User: The target is the regulatory protein RecX from Candidatus Saccharimonas sp.

Target sequence: MIEKKYIDDEKFAKFWVENRNQRKGSSIKKLKSELFSKGISSDIIEQVLSESNRNDEDEIQKIITKKAKRYTDEQKLIAYLARQGFSFDEIKKALSKE

Starting minibinder sequence: SGELDRIVDEIYRAFRRGESERVIENLWRKLLREARREVGGHDDKDAIETLLEEAFTKLWRRVSSRDHDMLIRAFVKALRILDQ

In silico complex, binder last:
């Protein structure tokens, strides 16, 4: 039963990381937090994230592409990105690149 | 939400009865419509997706492991519809 739960949790986590907001973008921190809140062990979360090609540099650009026209104030966009789990350094770099 | 939970229960019962994948997909479309109604618009797709993800998580733990692939396929189709 424990082995089956671990395998089921790994399958769920792999699916989540591969599909959660793939077009819209999601920070790695947010993906991790979502999996943790769903009861997935940190060992499985770290394993699945280490096998994924998703990275915060690409993900933040997806979000900026979708959200830039909705935010008339750069401070509001920065606050939004911070709430999505990106560091200030990541946000600053992404906005300076355009 | 009471209505979302009722539809989740409908999906679970459909799995338990061995209903076709088309039936499961149609129930997920029903769930998506109700999620949209509760959020109040397509513009808040993150909120709608969160409701669908909660439903997926509830169903994942209740249905048999043999039904997980079908559950995944139905959920992915619902997400694709939401993104359109």
């Amino acid at each position: 039963m424990i082995e089956k739960k671990y395998i089921d949790d790994e399958k769920f986590a792999k699916f989540w990381v591969e599909n959660r907001n793939q077009r819209k973008g999601s920070s790695i921190k947010k993906l991790k937090s979502e999996l943790f809140s769903k009861g997935i062990s940190s060992d499985i979360i770290e394993q699945v994230l280490s096998e994924s090609n998703r990275n915060d540099e690409d993900e933040i650009q997806k979000i900026i592409t979708k959200k830039a026209k909705r935010y008339t104030d750069e401070q509001k966009l920065i606050a939004y990105l911070a709430r999505q789990g990106f560091s200030f350094d990541e946000i600053k770099k992404a906005l300076s690149k355009e | 939400s009471g209505e979302l939970d009722r539809i989740v229960d409908e999906i679970y019962r459909a799995f338990r009865r061995g209903e076709s994948e088309r039936v499961i997909e149609n129930l997920w479309r029903k769930l998506l419509r109700e999620a949209r109604r509760e959020v109040g618009g397509h513009d808040d797709k993150d909120a709608i997706e969160t409701l669908l993800e909660e439903a997926f998580t509830k169903l994942w733990r209740r249905v048999s492991s043999r039904d997980h692939d079908m559950l995944i396929r139905a959920f992915v189709k619902a997400l694709r519809i939401l993104d359109q």

Model: Every structure and outcome here is computed, with nothing measured in an assay.

User: The binder's Asp46, on helix 3, grazes target Lys24 and Lys67. What does Asp46→Arg do?

Model: It underperforms in silico, so the starting design stays. The binder can no longer be placed reliably, perhaps because arginine brings positive charge toward those lysines.

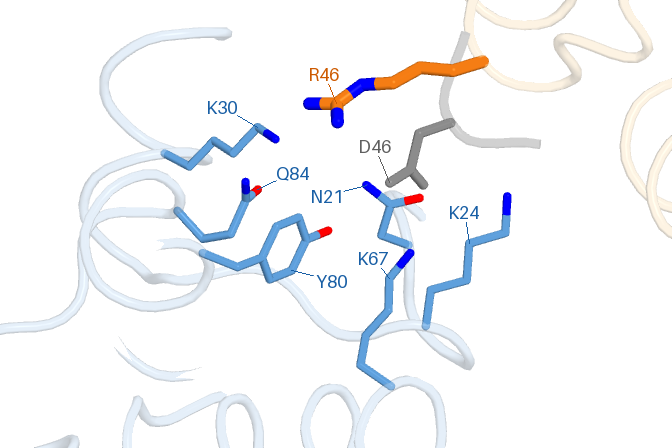
Asp46→Arg near target Lys24 and Lys67, with the old side chain gray, the new one orange and target residues blue. These views use one predicted model apiece and draw its polar contacts as dashes; the text follows the consensus of the predictions, so the two can differ.

User: Also on helix 3, Thr50 brushes target Arg20, and Thr57 hydrogen-bonds to target Lys38. What about Thr50→Asn with Thr57→Trp?

Model: This is expected to be a much stronger binder and becomes the best design so far. Asn50 hydrogen-bonds to Arg20, while Trp57 lies against target Phe12 and Lys38, probably burying more nonpolar surface. Binder Asp46 also gains a salt bridge to target Lys66. Neither swap can be credited alone.

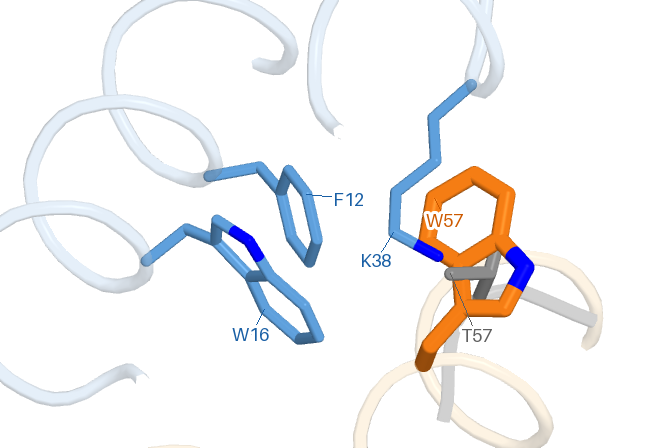
Thr57→Trp with target Phe12, Trp16 and Lys38.

User: Building on that, how does Ile72→Leu fare? This helix 4 isoleucine rests against target Lys11 and Phe15.

Model: The swap is predicted to be very damaging, leaving no dependable binding arrangement. Leucine is the same size but branches differently, so shape probably matters here.

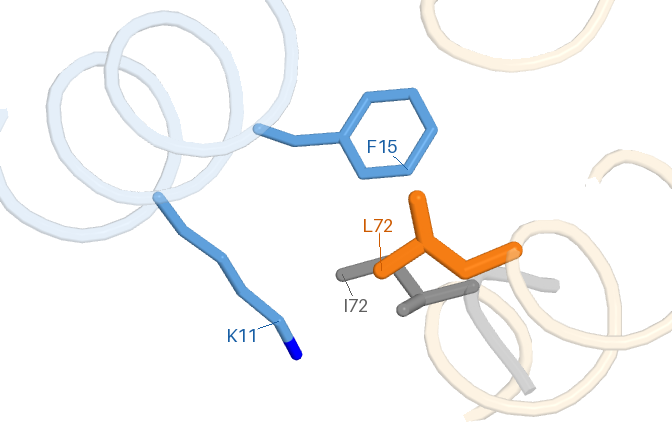
Ile72→Leu with target Lys11 and Phe15.

User: Binder Asp46 now touches target Lys24 and pairs with target Lys66. What happens with Asp46→Gln?

Model: A much weaker binder is expected, and its position is uncertain. Glutamine is polar but neutral, which suggests that the negative charge matters beside these lysines.

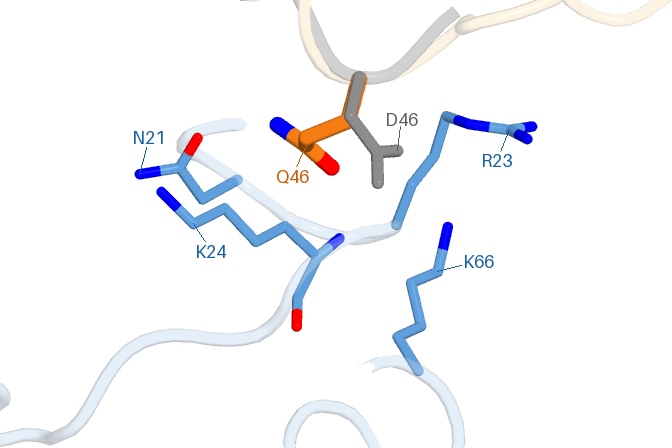
Asp46→Gln overlaid on the earlier pose, near target Lys24 and Lys66.

User: What about Asp5→Glu on binder helix 1, where there is no lasting target contact?

Model: It is predicted to be tolerated, with essentially no change, and is not kept. Glu5 makes no steady contact either, which probably explains why.

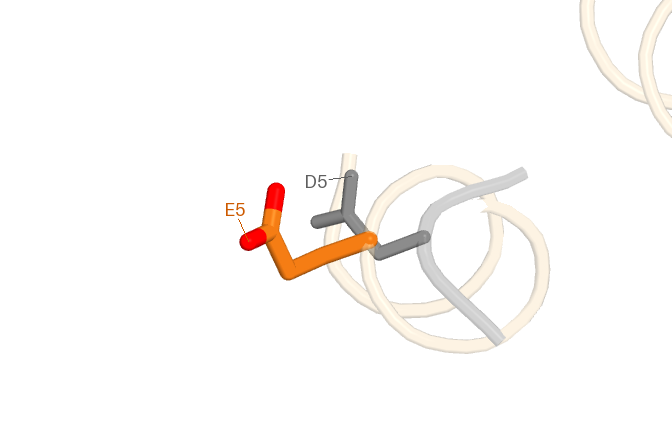
Asp5→Glu, with no target residue close enough to draw.

User: Lys45 on binder helix 3 touches the like-charged target Arg23, and Ile72 meets target Lys11 and Phe15. What of Lys45→Asn with Ile72→Leu?

Model: The pair underperforms badly in silico, and no trustworthy complex emerges. Ile72→Leu has that effect alone, so any relief of repulsion at position 45 apparently cannot compensate.

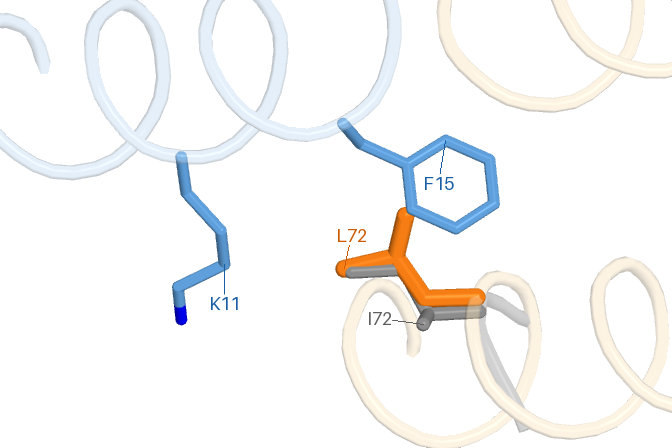
Ile72→Leu beside target Lys11 and Phe15.

User: Binder Phe56 sits against target Phe12 and Phe15, while Leu79 skims target Asn19. How do Phe56→Tyr and Leu79→Ile do?

Model: Together they are predicted to be highly damaging, with the binder's placement unresolved. Tyrosine's hydroxyl may suit that nonpolar patch poorly, but the two effects cannot be separated.

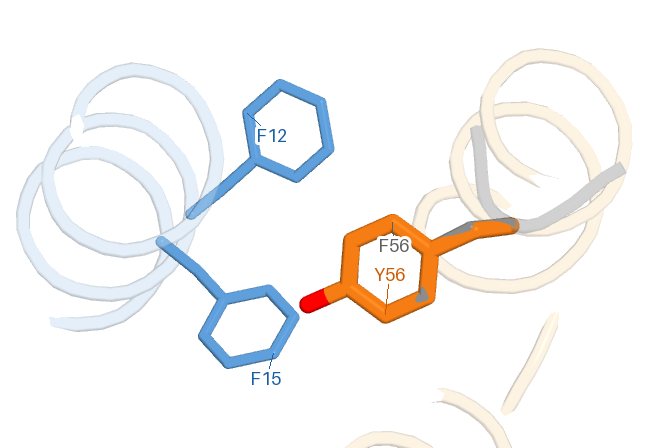
Phe56→Tyr with target Phe12 and Phe15.

User: And Asp46→Arg on the best design so far, where the aspartate contacts target Lys24 and Lys66?

Model: It is expected to be a far weaker binder, with no clear docking position. Reversing the charge probably turns the attraction to Lys66 into repulsion.

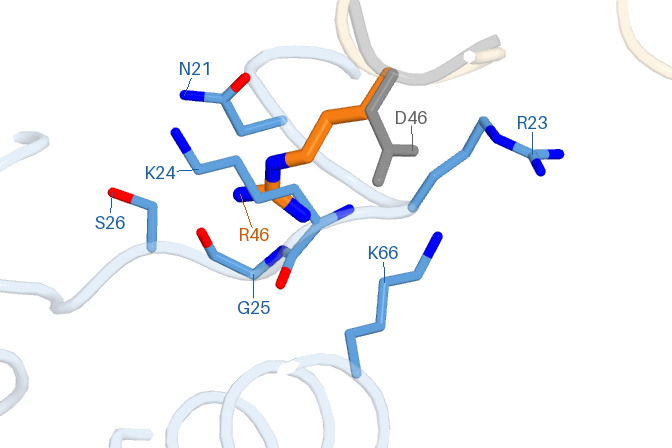
Asp46→Arg overlaid on the earlier pose, near target Arg23, Lys24 and Lys66.

User: What does Phe56→His do, given that the binder's ring meets target Phe12 and Phe15?

Model: The design underperforms in silico. His56 keeps the contact with Phe15 but loses Phe12, suggesting that a smaller, more polar ring covers this patch less well.

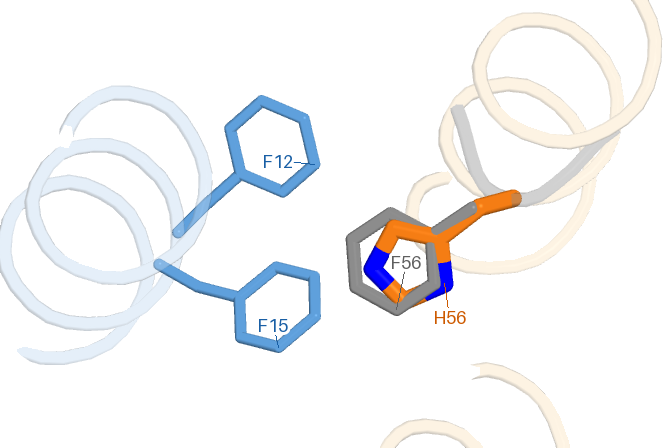
Phe56→His with target Phe12 and Phe15.

User: Val76 on binder helix 4 touches target Phe15. How about Val76→Arg?

Model: The swap is predicted to be advantageous and joins Asn50 and Trp57 in the best design so far. Arg76 still touches Phe15 and adds a salt bridge to target Glu18. Its long stem probably stands in for valine while its tip supplies charge. Binder Lys45 also loses its like-charge contact with target Arg23.

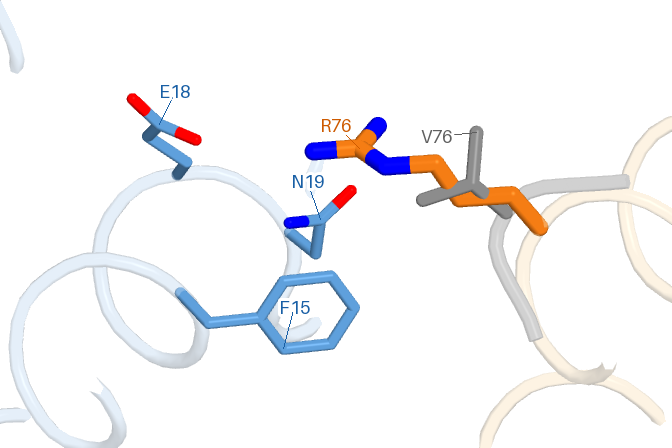
Val76→Arg with target Phe15, Glu18 and Asn19.

User: Binder Glu53 touches target Trp16, pairs with Arg20 and hydrogen-bonds to the Asn21 backbone. Binder Arg76 meets target Phe15 and Glu18. What about Glu53→Lys with Arg76→Thr?

Model: Predicted binding is much weaker. Lys53 still lies against Trp16 and Arg20 but sets two positive charges together, while Thr76 hardly reaches Phe15 and loses Glu18. Either swap could be responsible.

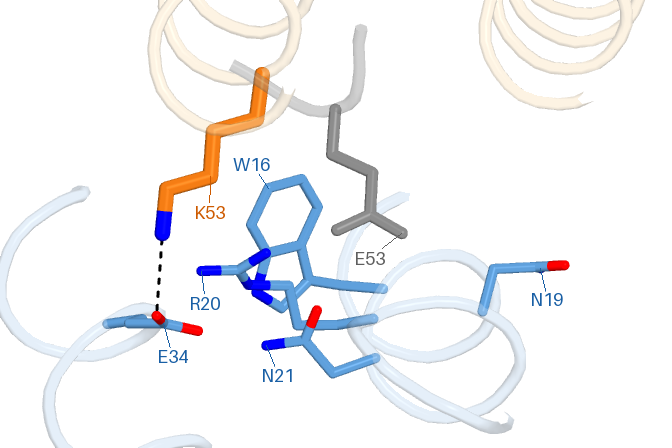
Glu53→Lys with target Trp16, Arg20 and Asn21.

User: Binder Trp57 contacts target Phe12, Trp16 and Lys38, and binder Asp83 forms a salt bridge with target Arg23. What follows from Trp57→Leu with Asp83→Tyr?

Model: This design underperforms by a wide margin in silico. Leu57 reaches only Phe12, Tyr83 touches Arg23 without pairing charges, and binder Asn50 and Glu53 lose contacts too. Both reduced coverage and the lost charge may contribute.

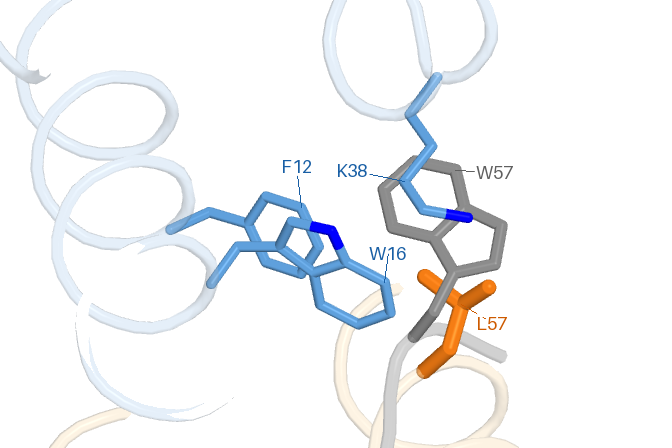
Trp57→Leu with target Phe12, Trp16 and Lys38.

User: Binder Glu54 pairs with target Arg20, and Ser65 hydrogen-bonds to target Asp8. How do Glu54→Trp and Ser65→His fare?

Model: They are predicted to be very damaging. Trp54 finds no stable partner, whereas His65 keeps the bond to Asp8, although binder His68 loses contact with that aspartate. The missing salt bridge is a plausible cause, but it is not isolated.

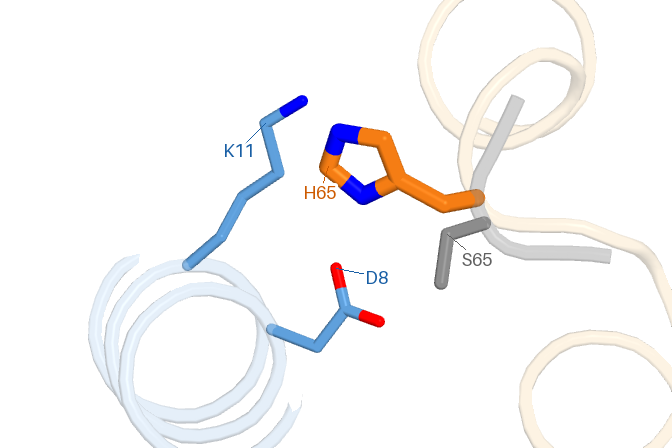
Ser65→His with target Asp8 and Lys11.

User: Glu49 on binder helix 3 forms a salt bridge with target Arg23. What about Glu49→Trp?

Model: A weaker binder is expected. Trp49 leans on Arg23 and hydrogen-bonds to the backbone of target Asn19, but these contacts apparently do not make up for glutamate's charge.

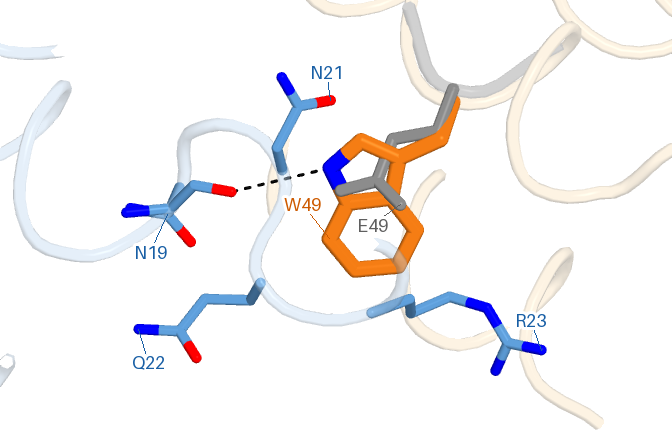
Glu49→Trp with target Asn19 and Arg23.

User: With Arg76 in place, binder Asp46 still contacts target Lys24 and Lys66. What does Asp46→Arg do here?

Model: It underperforms severely in silico and yields no reliable complex, again consistent with repulsion from the target's lysines.

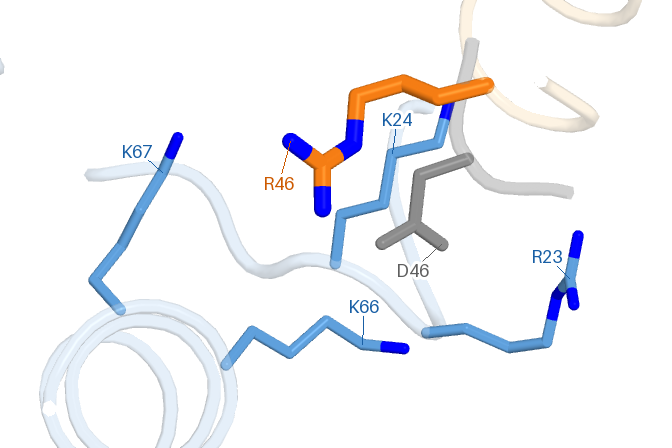
Asp46→Arg with target Arg23, Lys24, Lys66 and Lys67.

User: Binder Glu49 and Asp83 both pair with target Arg23. What about Glu49→Ile with Asp83→Ile?

Model: The combination is predicted to be highly damaging, and the binding arrangement becomes uncertain. Arg23 probably favors acidic partners over nonpolar ones, though each swap's share is unknown.

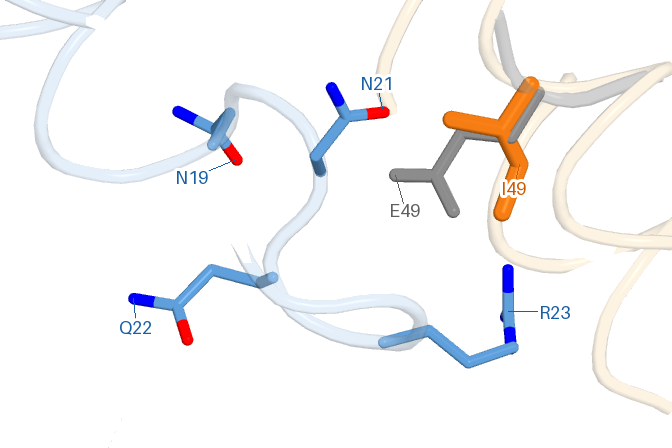
Glu49→Ile overlaid on the earlier pose, near target Asn19 and Arg23.

User: How does Glu53→Tyr fare? The binder's glutamate touches target Trp16, pairs with Arg20 and bonds to the Asn21 backbone.

Model: It greatly outperforms the best design so far in silico and is carried forward. Tyr53 lies against target Trp16, Asn19 and Arg20 and hydrogen-bonds to the Asn19 backbone. The ring's broader contact probably outweighs the lost salt bridge, without the repulsion lysine brings.

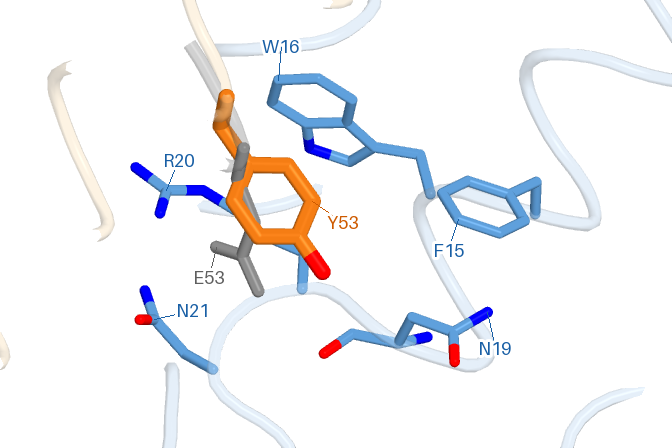
Glu53→Tyr with target Trp16, Asn19 and Arg20.

User: On binder helix 4, His68 touches target Asp8 and Ile72 touches target Phe15. What of His68→Phe with Ile72→Leu?

Model: This is expected to be a weaker binder. Both new residues keep those partners, and binder Ser65 shifts its hydrogen bond from target Asp8 to Lys4. The contacts do not clearly explain the decline.

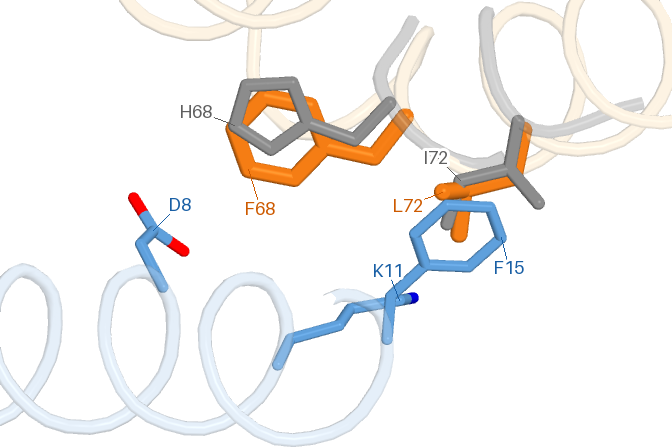
Ile72→Leu and His68→Phe with target Asp8, Lys11 and Phe15.

User: And His68→Phe alone, beside target Asp8?

Model: It is predicted to be tolerated, with about the same result, so His68 stays. Phe68 touches target Asp8 and Lys11, while binder Ser65 loses its bond to Asp8. This points to Ile72→Leu as the likely liability in the preceding pair.

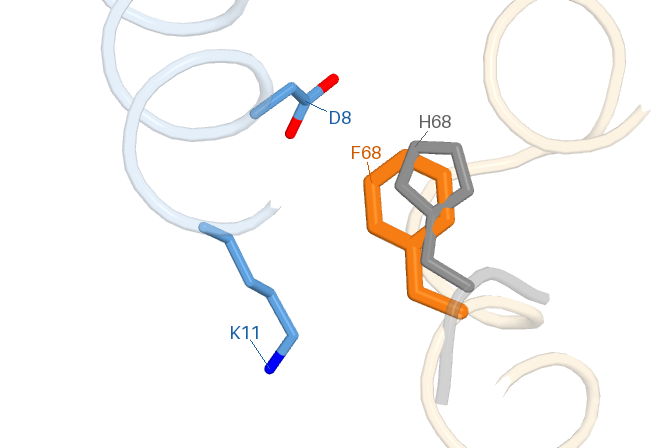
His68→Phe with target Asp8 and Lys11.

User: Which design is best overall?

Model: The one carrying Thr50→Asn, Glu53→Tyr, Thr57→Trp and Val76→Arg, which is expected to be a much stronger binder than the start.

Final sequence: SGELDRIVDEIYRAFRRGESERVIENLWRKLLREARREVGGHDDKDAIENLLYEAFWKLWRRVSSRDHDMLIRAFRKALRILDQ

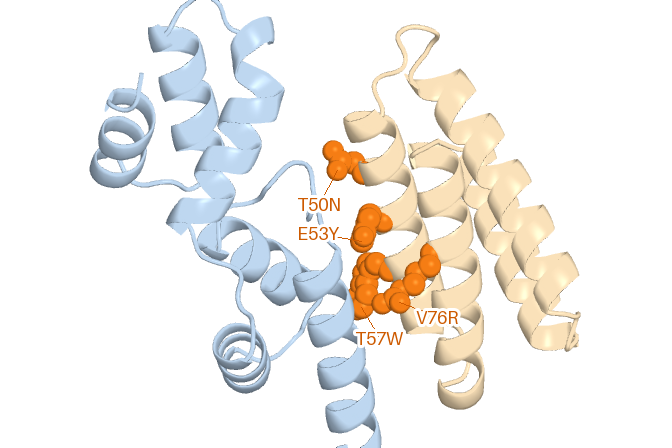
The final complex, with the target pale blue, the binder pale orange and side chains that differ from the start as orange spheres.

User: What does this target want from a binder?

Model: The predictions favor broad nonpolar coverage of target Phe12, Phe15 and Trp16. Binder helix 3 supplies the aromatic Tyr53, Phe56, Trp57 and Trp60. Helix 4 meets Phe15 with Ile72, Phe75 and the long Arg76, whose salt bridge to target Glu18 is absent from the final model.

Around that core, they favor acidic binder residues facing the target's positive charges: Asp46 near Lys24, Glu54 with Lys38, Asp69 with Lys11, and Glu49 and Asp83 toward Arg23. Binder Asn50 and Ser65 add hydrogen bonds to target Arg20 and Asp8. The roles of Trp60, Asp69 and Phe75 rest on modelled contacts alone.

On the binder, the predictions argue against neutralizing or reversing the charge at 46, tryptophan at 49, histidine at 56 and leucine at 72. Paired swaps also cast doubt on a positive charge at 53 and smaller side chains at 57 and 76.